The starting design was an 81-residue helical minibinder aimed at an SCP2 domain-containing protein from a Solirubrobacterales bacterium.

Target sequence: MAGGTAQFEESFARVVCNTPAERLERLMRAPLRGALLKVIFRQMPRHFDRKRGAGMNSSIRWVVTGRMDSTTDVYQLEIEDGRCRVVAGARGSAPALTITLDGVELLRLAAGCSDPMQAYFSGRVTLAGDIMVAARLSSLFRVPRASKPR

Starting binder: MSDEERKRAAERRLRRFIRRFKRLQREYEREAEERGDRIPSESMQRRIYIVTLLIQANQAIEDRDFEEVERIFRRLARAFA

The binder's second helix lay along a largely hydrophobic target surface that included F8, F12, V15, L27, L32, L36 and V39, with target R46 near one end and R23 and R26 near the other. Its first helix ran alongside, meeting target P31, L32, A35, K38, V39 and R42. All structures and binding changes here came from computational modelling, and none was measured.

The first round tried T to V at position 52, and the predicted effect was much weaker binding. Binder T52, in the second helix, had rested against target V15, and the variant could not be placed reliably on the target. Valine is nearly the same shape as threonine, so the hydroxyl may have mattered, though no hydrogen bond to the target was seen to support that.

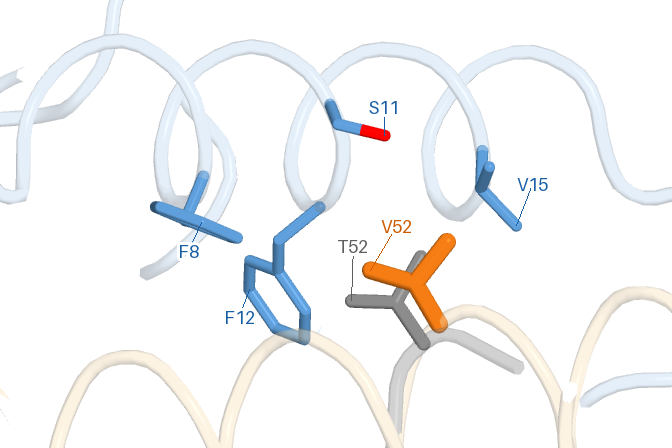
T to V at binder position 52 near target F8, S11, F12 and V15, with the old side chain gray, the new one orange and target residues blue. Here and below, any dashes link polar atoms that lie close in one sampled model; the description keeps to bonds found in a majority of the models.

With D to P at position 63, the binder was predicted to hold the target far more loosely. Binder D63 had formed a salt bridge with target R23, and the variant had no dependable binding arrangement. Proline removes the charge and also disrupts helices, so either could have been responsible.

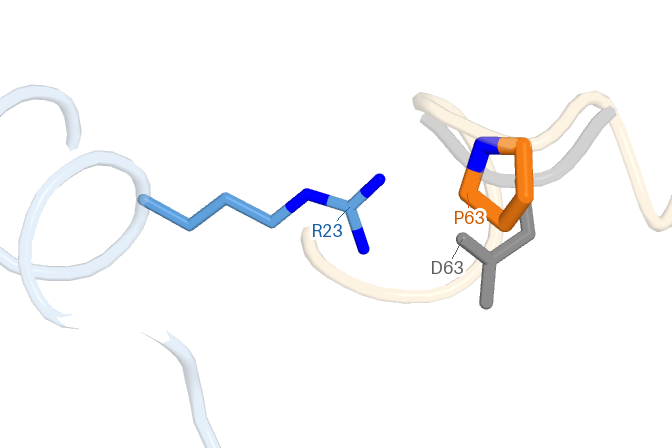
D to P at position 63 beside target R23, with the variant laid onto the earlier design's pose.

For P to Q at position 40, computed binding strength held steady, and the starting design stayed in place. This loop proline had only grazed target R46, and glutamine made no lasting contact. Binder Q59 gained contact with target T19, while binder E29, I39 and V51 lost interactions with target R42, R46 and V39, respectively. The changes apparently balanced out.

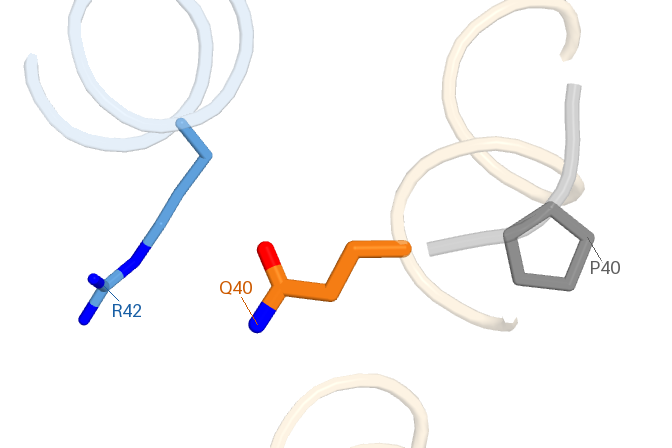
P to Q at position 40 near target R42, with the old binder laid onto the new pose.

The next substitution, Q to V at position 45, severely compromised predicted affinity. Binder Q45, early in the second helix, had lain against target G4, T5 and F8, and the valine variant gave no trustworthy complex. A shorter, nonpolar side chain may have been unable to replace glutamine's reach and polar tip.

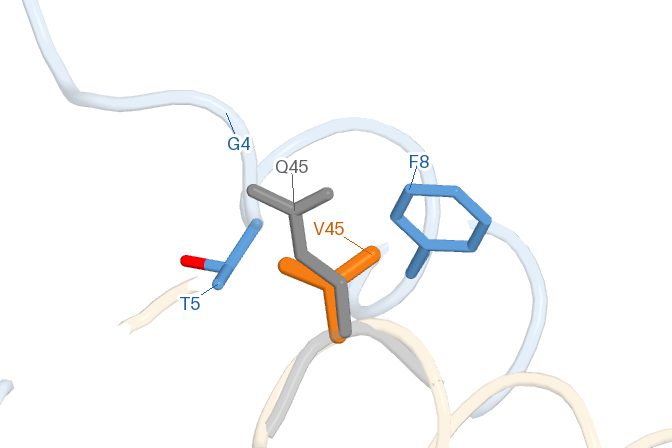
Q to V at position 45 with target G4, T5 and F8, the variant laid onto the earlier design's pose.

The modelled effect of L to G at position 54 was a large drop in binding. Binder L54 had covered target L32, whereas glycine only brushed target F8, and binder F21 lost contact with target V39. Glycine offers no side chain and favors helices poorly, which probably cost both hydrophobic contact and stability.

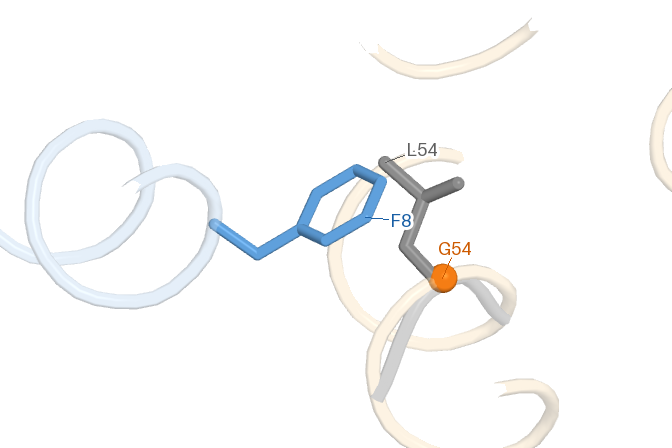
L to G at position 54 near target F8, with the old binder laid onto the new pose.

With R to Y at position 47, the modelled binder held on much more loosely. Binder R47, in the second helix, had skimmed target K38, V39 and R42. Tyrosine settled against target V39, but binder S41 lost its hydrogen bond to target R46. These modest changes did not explain so large a loss.

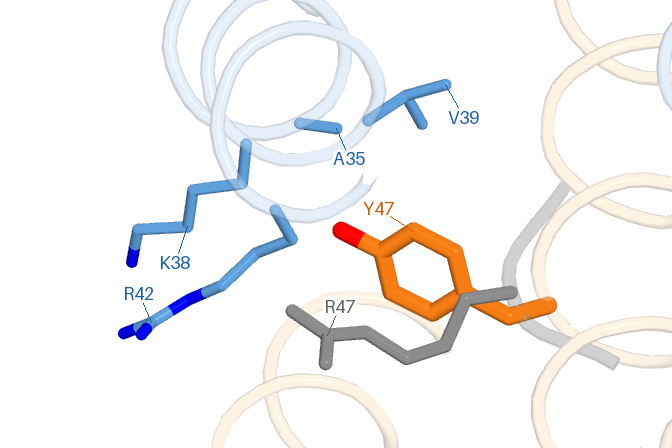
R to Y at position 47 with target A35, K38, V39 and R42.

For R to F at position 47, predicted binding strength grew, and this became the best design so far. Phenylalanine made only glancing contact with target V39. Binder Q25 gained packing against target A35, while binder M44 lost target R46 and binder V51 lost target V39. Removing a positive charge near target K38 and R42 may have helped, but tyrosine had removed it too. That pointed to tyrosine's hydroxyl as the liability, although the contacts did not show why.

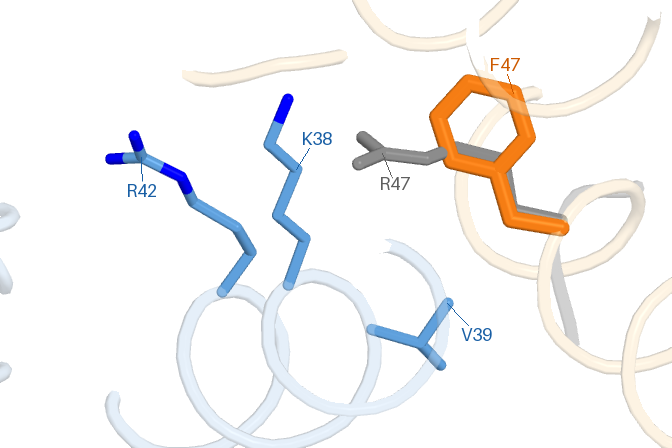
R to F at position 47 with target K38, V39 and R42.

On that F47 background, I to M at position 55 sharply reduced computed affinity. Binder I55, midway along the second helix, had sat against target V15 and L27, and the variant found no convincing placement. Both residues are hydrophobic, so this patch seemed to prefer isoleucine's compact, branched shape to a longer, flexible chain.

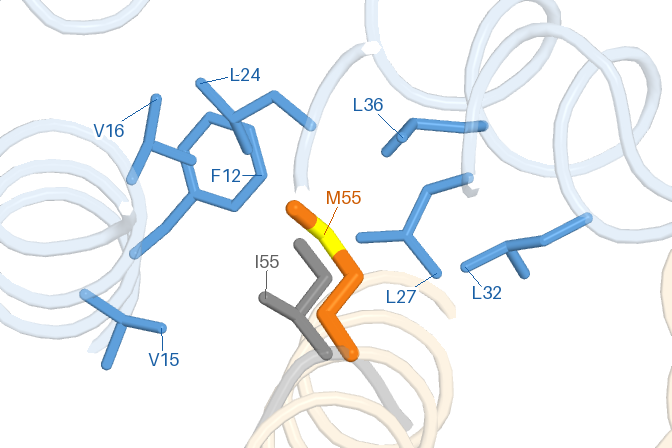
I to M at position 55 among target F12, V15, V16, L24, L27, L32 and L36, the variant laid onto the earlier design's pose.

The expected effect of Q to L at position 45 was far weaker binding. In the best design so far, binder Q45 hydrogen-bonded to target T5 and lay against T5 and F8. With leucine, the model could not settle on a complex. Since valine had fared similarly, the missing amide was a plausible common cause.

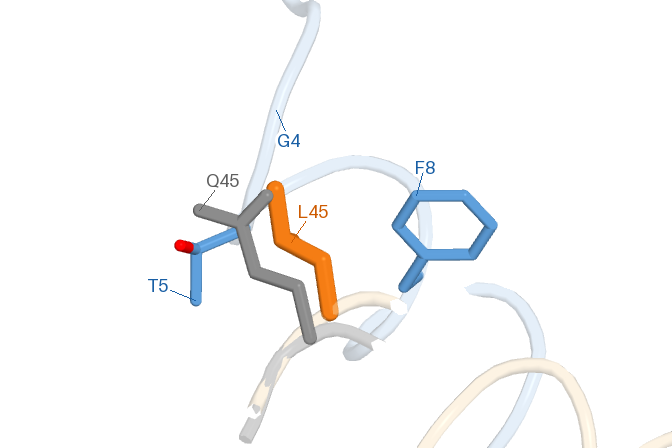
Q to L at position 45 with target G4, T5 and F8.

With Q to F at position 59, the binder was predicted to grip more tightly, and the substitution was carried forward with F47. Binder Q59, late in the second helix, had touched target T19 and R23 and hydrogen-bonded to R23. Phenylalanine kept both neighbors, with a hydrogen bond to R23 now coming from the binder's backbone. Its ring may have covered the nonpolar parts of those side chains better.

The wider interface also shifted. Binder K22, S41 and V51 gained contacts with target A35, R46 and V39, respectively, while binder V51 lost target F12 and binder T52 and I55 lost target V15. The gain was therefore not necessarily all local.

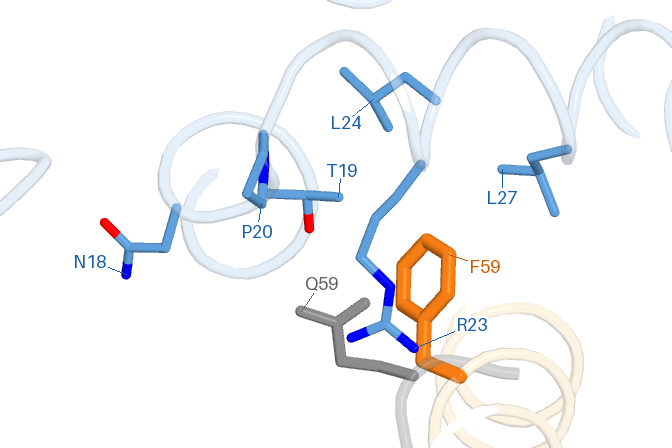
Q to F at position 59 with target N18, T19, P20, R23, L24 and L27.

For S to G at position 41, modelled binding strength persisted, and serine was retained. Binder S41, at the start of the second helix, had leaned on target R46, which glycine hardly reached. That side-chain contact appeared to contribute little.

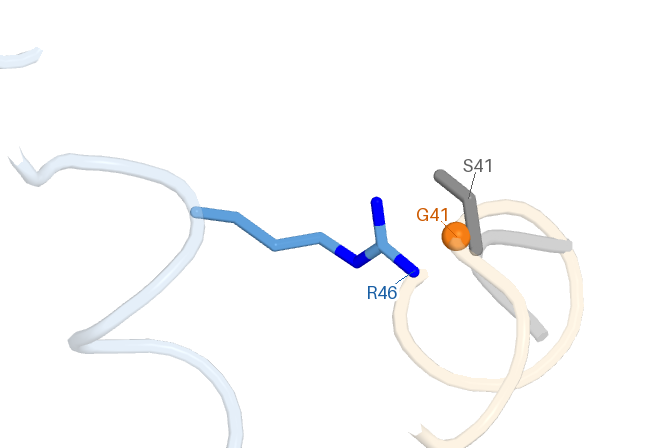
S to G at position 41 beside target R46.

Substituting F to L at position 59 left predicted affinity about the same, so F59 stayed. Leucine preserved the contacts with target T19 and R23, including the backbone hydrogen bond. Binder V51 and T52 picked up target F12, and T52 also regained target V15. This suggested that the site valued hydrophobic bulk without requiring an aromatic ring.

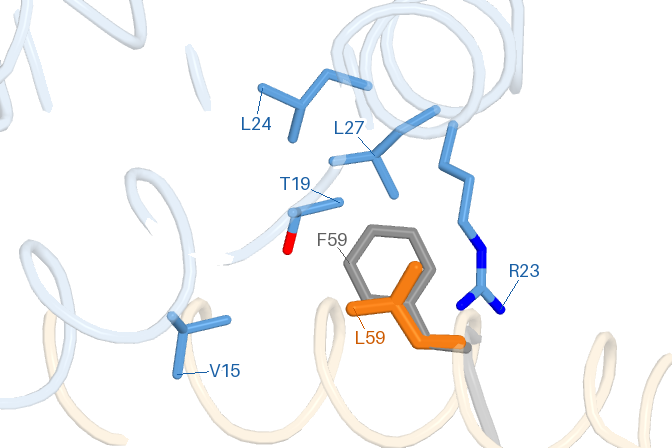
F to L at position 59 with target V15, T19, R23, L24 and L27.

The predicted effect of N to W at position 58 was neither stronger nor weaker binding, and it was not adopted. Binder N58, in the second helix, had touched target L27, and tryptophan reached both L27 and A30. There was evidently room for a large ring, but the extra contact brought no clear benefit.

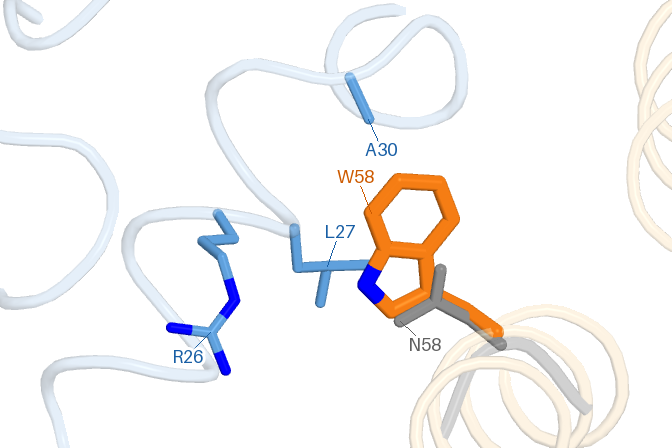
N to W at position 58 with target R26, L27 and A30.

With F to T at position 21, the binder was expected to bind much like the best design so far, which stayed unchanged. Binder F21, in the first helix, had covered target A35 and V39, while threonine just grazed A35. Binder K22 also lost target A35, but binder V51 gained it, perhaps making up some of the difference.

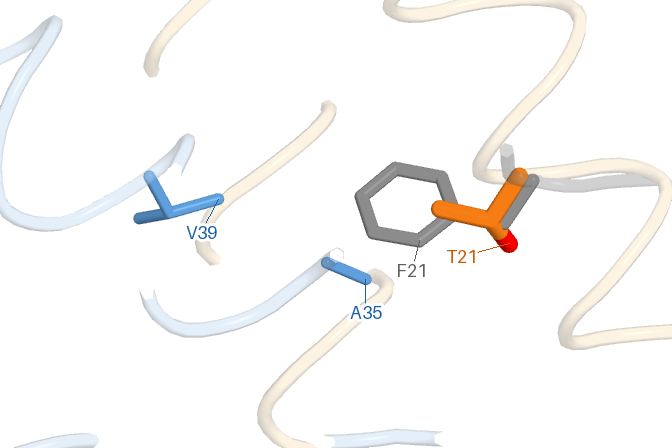
F to T at position 21 with target A35 and V39.

For V to W at position 51, computed binding strength shrank dramatically. Binder V51, in the second helix, had nestled against target L36 and V39, and tryptophan added F12 and I40. However, binder K22 and Q25 lost their hydrogen bonds to the backbone of target P31 and A35, and Q25 no longer lay against A35. The bulky ring probably pushed the first helix away from the target.

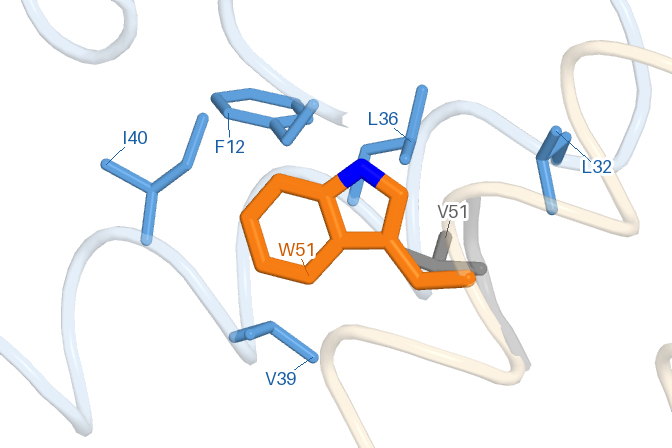
V to W at position 51 with target F12, L32, L36, V39 and I40.

The V to E substitution at position 51 spared predicted affinity without improving it, so valine remained. Glutamate touched target F12, L36 and V39, while binder F21, S41 and I48 lost contacts with target V39, R46 and Q43, respectively. Tolerance of a charge among hydrophobic residues was surprising. Taken with the tryptophan result, it suggested that bulk mattered more than polarity here.

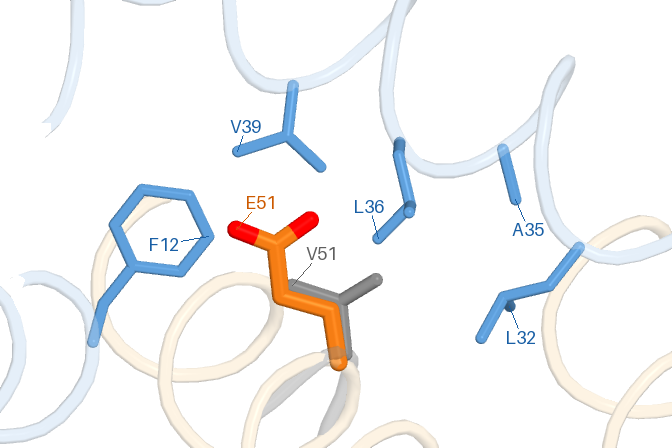
V to E at position 51 with target F12, L32, A35, L36 and V39.

The predicted effect of R to W at position 38 was weaker binding. Binder R38, in the loop, had lain against target P45 and R46 and hydrogen-bonded to the backbone of target C84, despite the like charge on R46. Tryptophan held no consistent contact. Binder I39 lost its backbone hydrogen bond to target R46, binder S41 lost R46 too, and binder M44 traded target V39 for R46. Arginine's anchoring of the loop seemed to outweigh any repulsion.

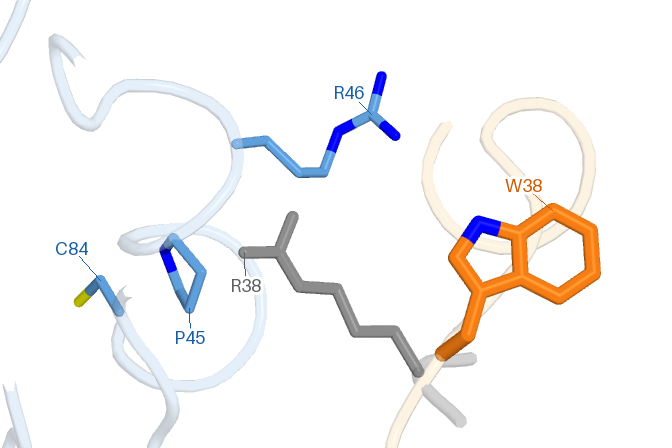
R to W at position 38 with target P45, R46 and C84.

With E to M at position 29, the modelled binder held the target more loosely. Binder E29, in the first helix, had rested against target K38 and formed salt bridges with K38 and R42. Methionine merely lay against R42, so the loss of charge pairing was the likely cause.

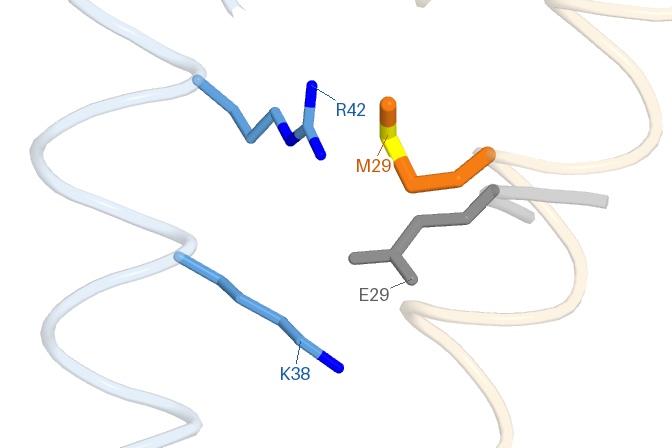
E to M at position 29 with target K38 and R42.

The best design overall carried R to F at position 47 and Q to F at position 59. It had a confidently modelled interface and was predicted to bind far better than the starting design.

Final binder: MSDEERKRAAERRLRRFIRRFKRLQREYEREAEERGDRIPSESMQRFIYIVTLLIQANFAIEDRDFEEVERIFRRLARAFA

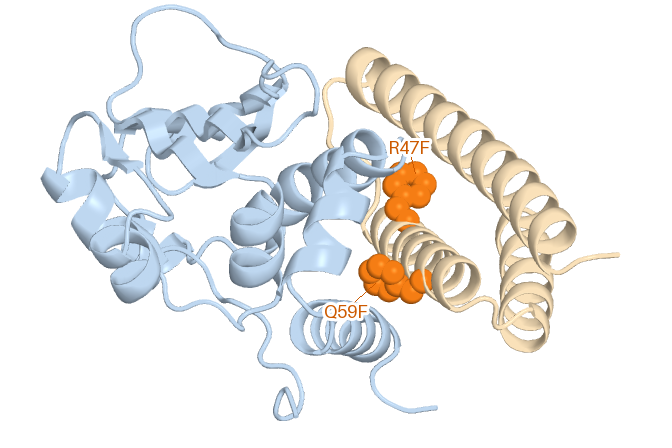
The whole final complex, with the target pale blue, the binder pale orange and the side chains that differ from the start as orange spheres.

For this target, the predictions favored a well-fitted hydrophobic face on the binder's second helix. That meant L54 against target L32, branched I55 against target F12, L27 and L36, and a modestly sized residue at position 51 against target L36 and V39. Binder position 59 did well with phenylalanine or leucine against target T19 and R23, and position 47 with phenylalanine near target V39. Binder I48 and Y49 also covered target F8, but were never varied.

The predictions also favored keeping particular polar residues on the binder: Q45 by target T5, T52 within the second helix, R38 reaching the backbone of target C84, E29 opposite target K38 and R42, and D63 opposite target R23. Binder positions 21, 40, 41 and 58 tolerated the substitutions tried.

The changes to avoid in the binder were tryptophan at 38 or 51, tyrosine at 47, methionine at 29 or 55, valine or leucine at 45, valine at 52, glycine at 54 and proline at 63. Touching more of the target did not by itself improve predicted binding, and the modelled interface favored side chains that fitted while leaving the surrounding polar anchors in place.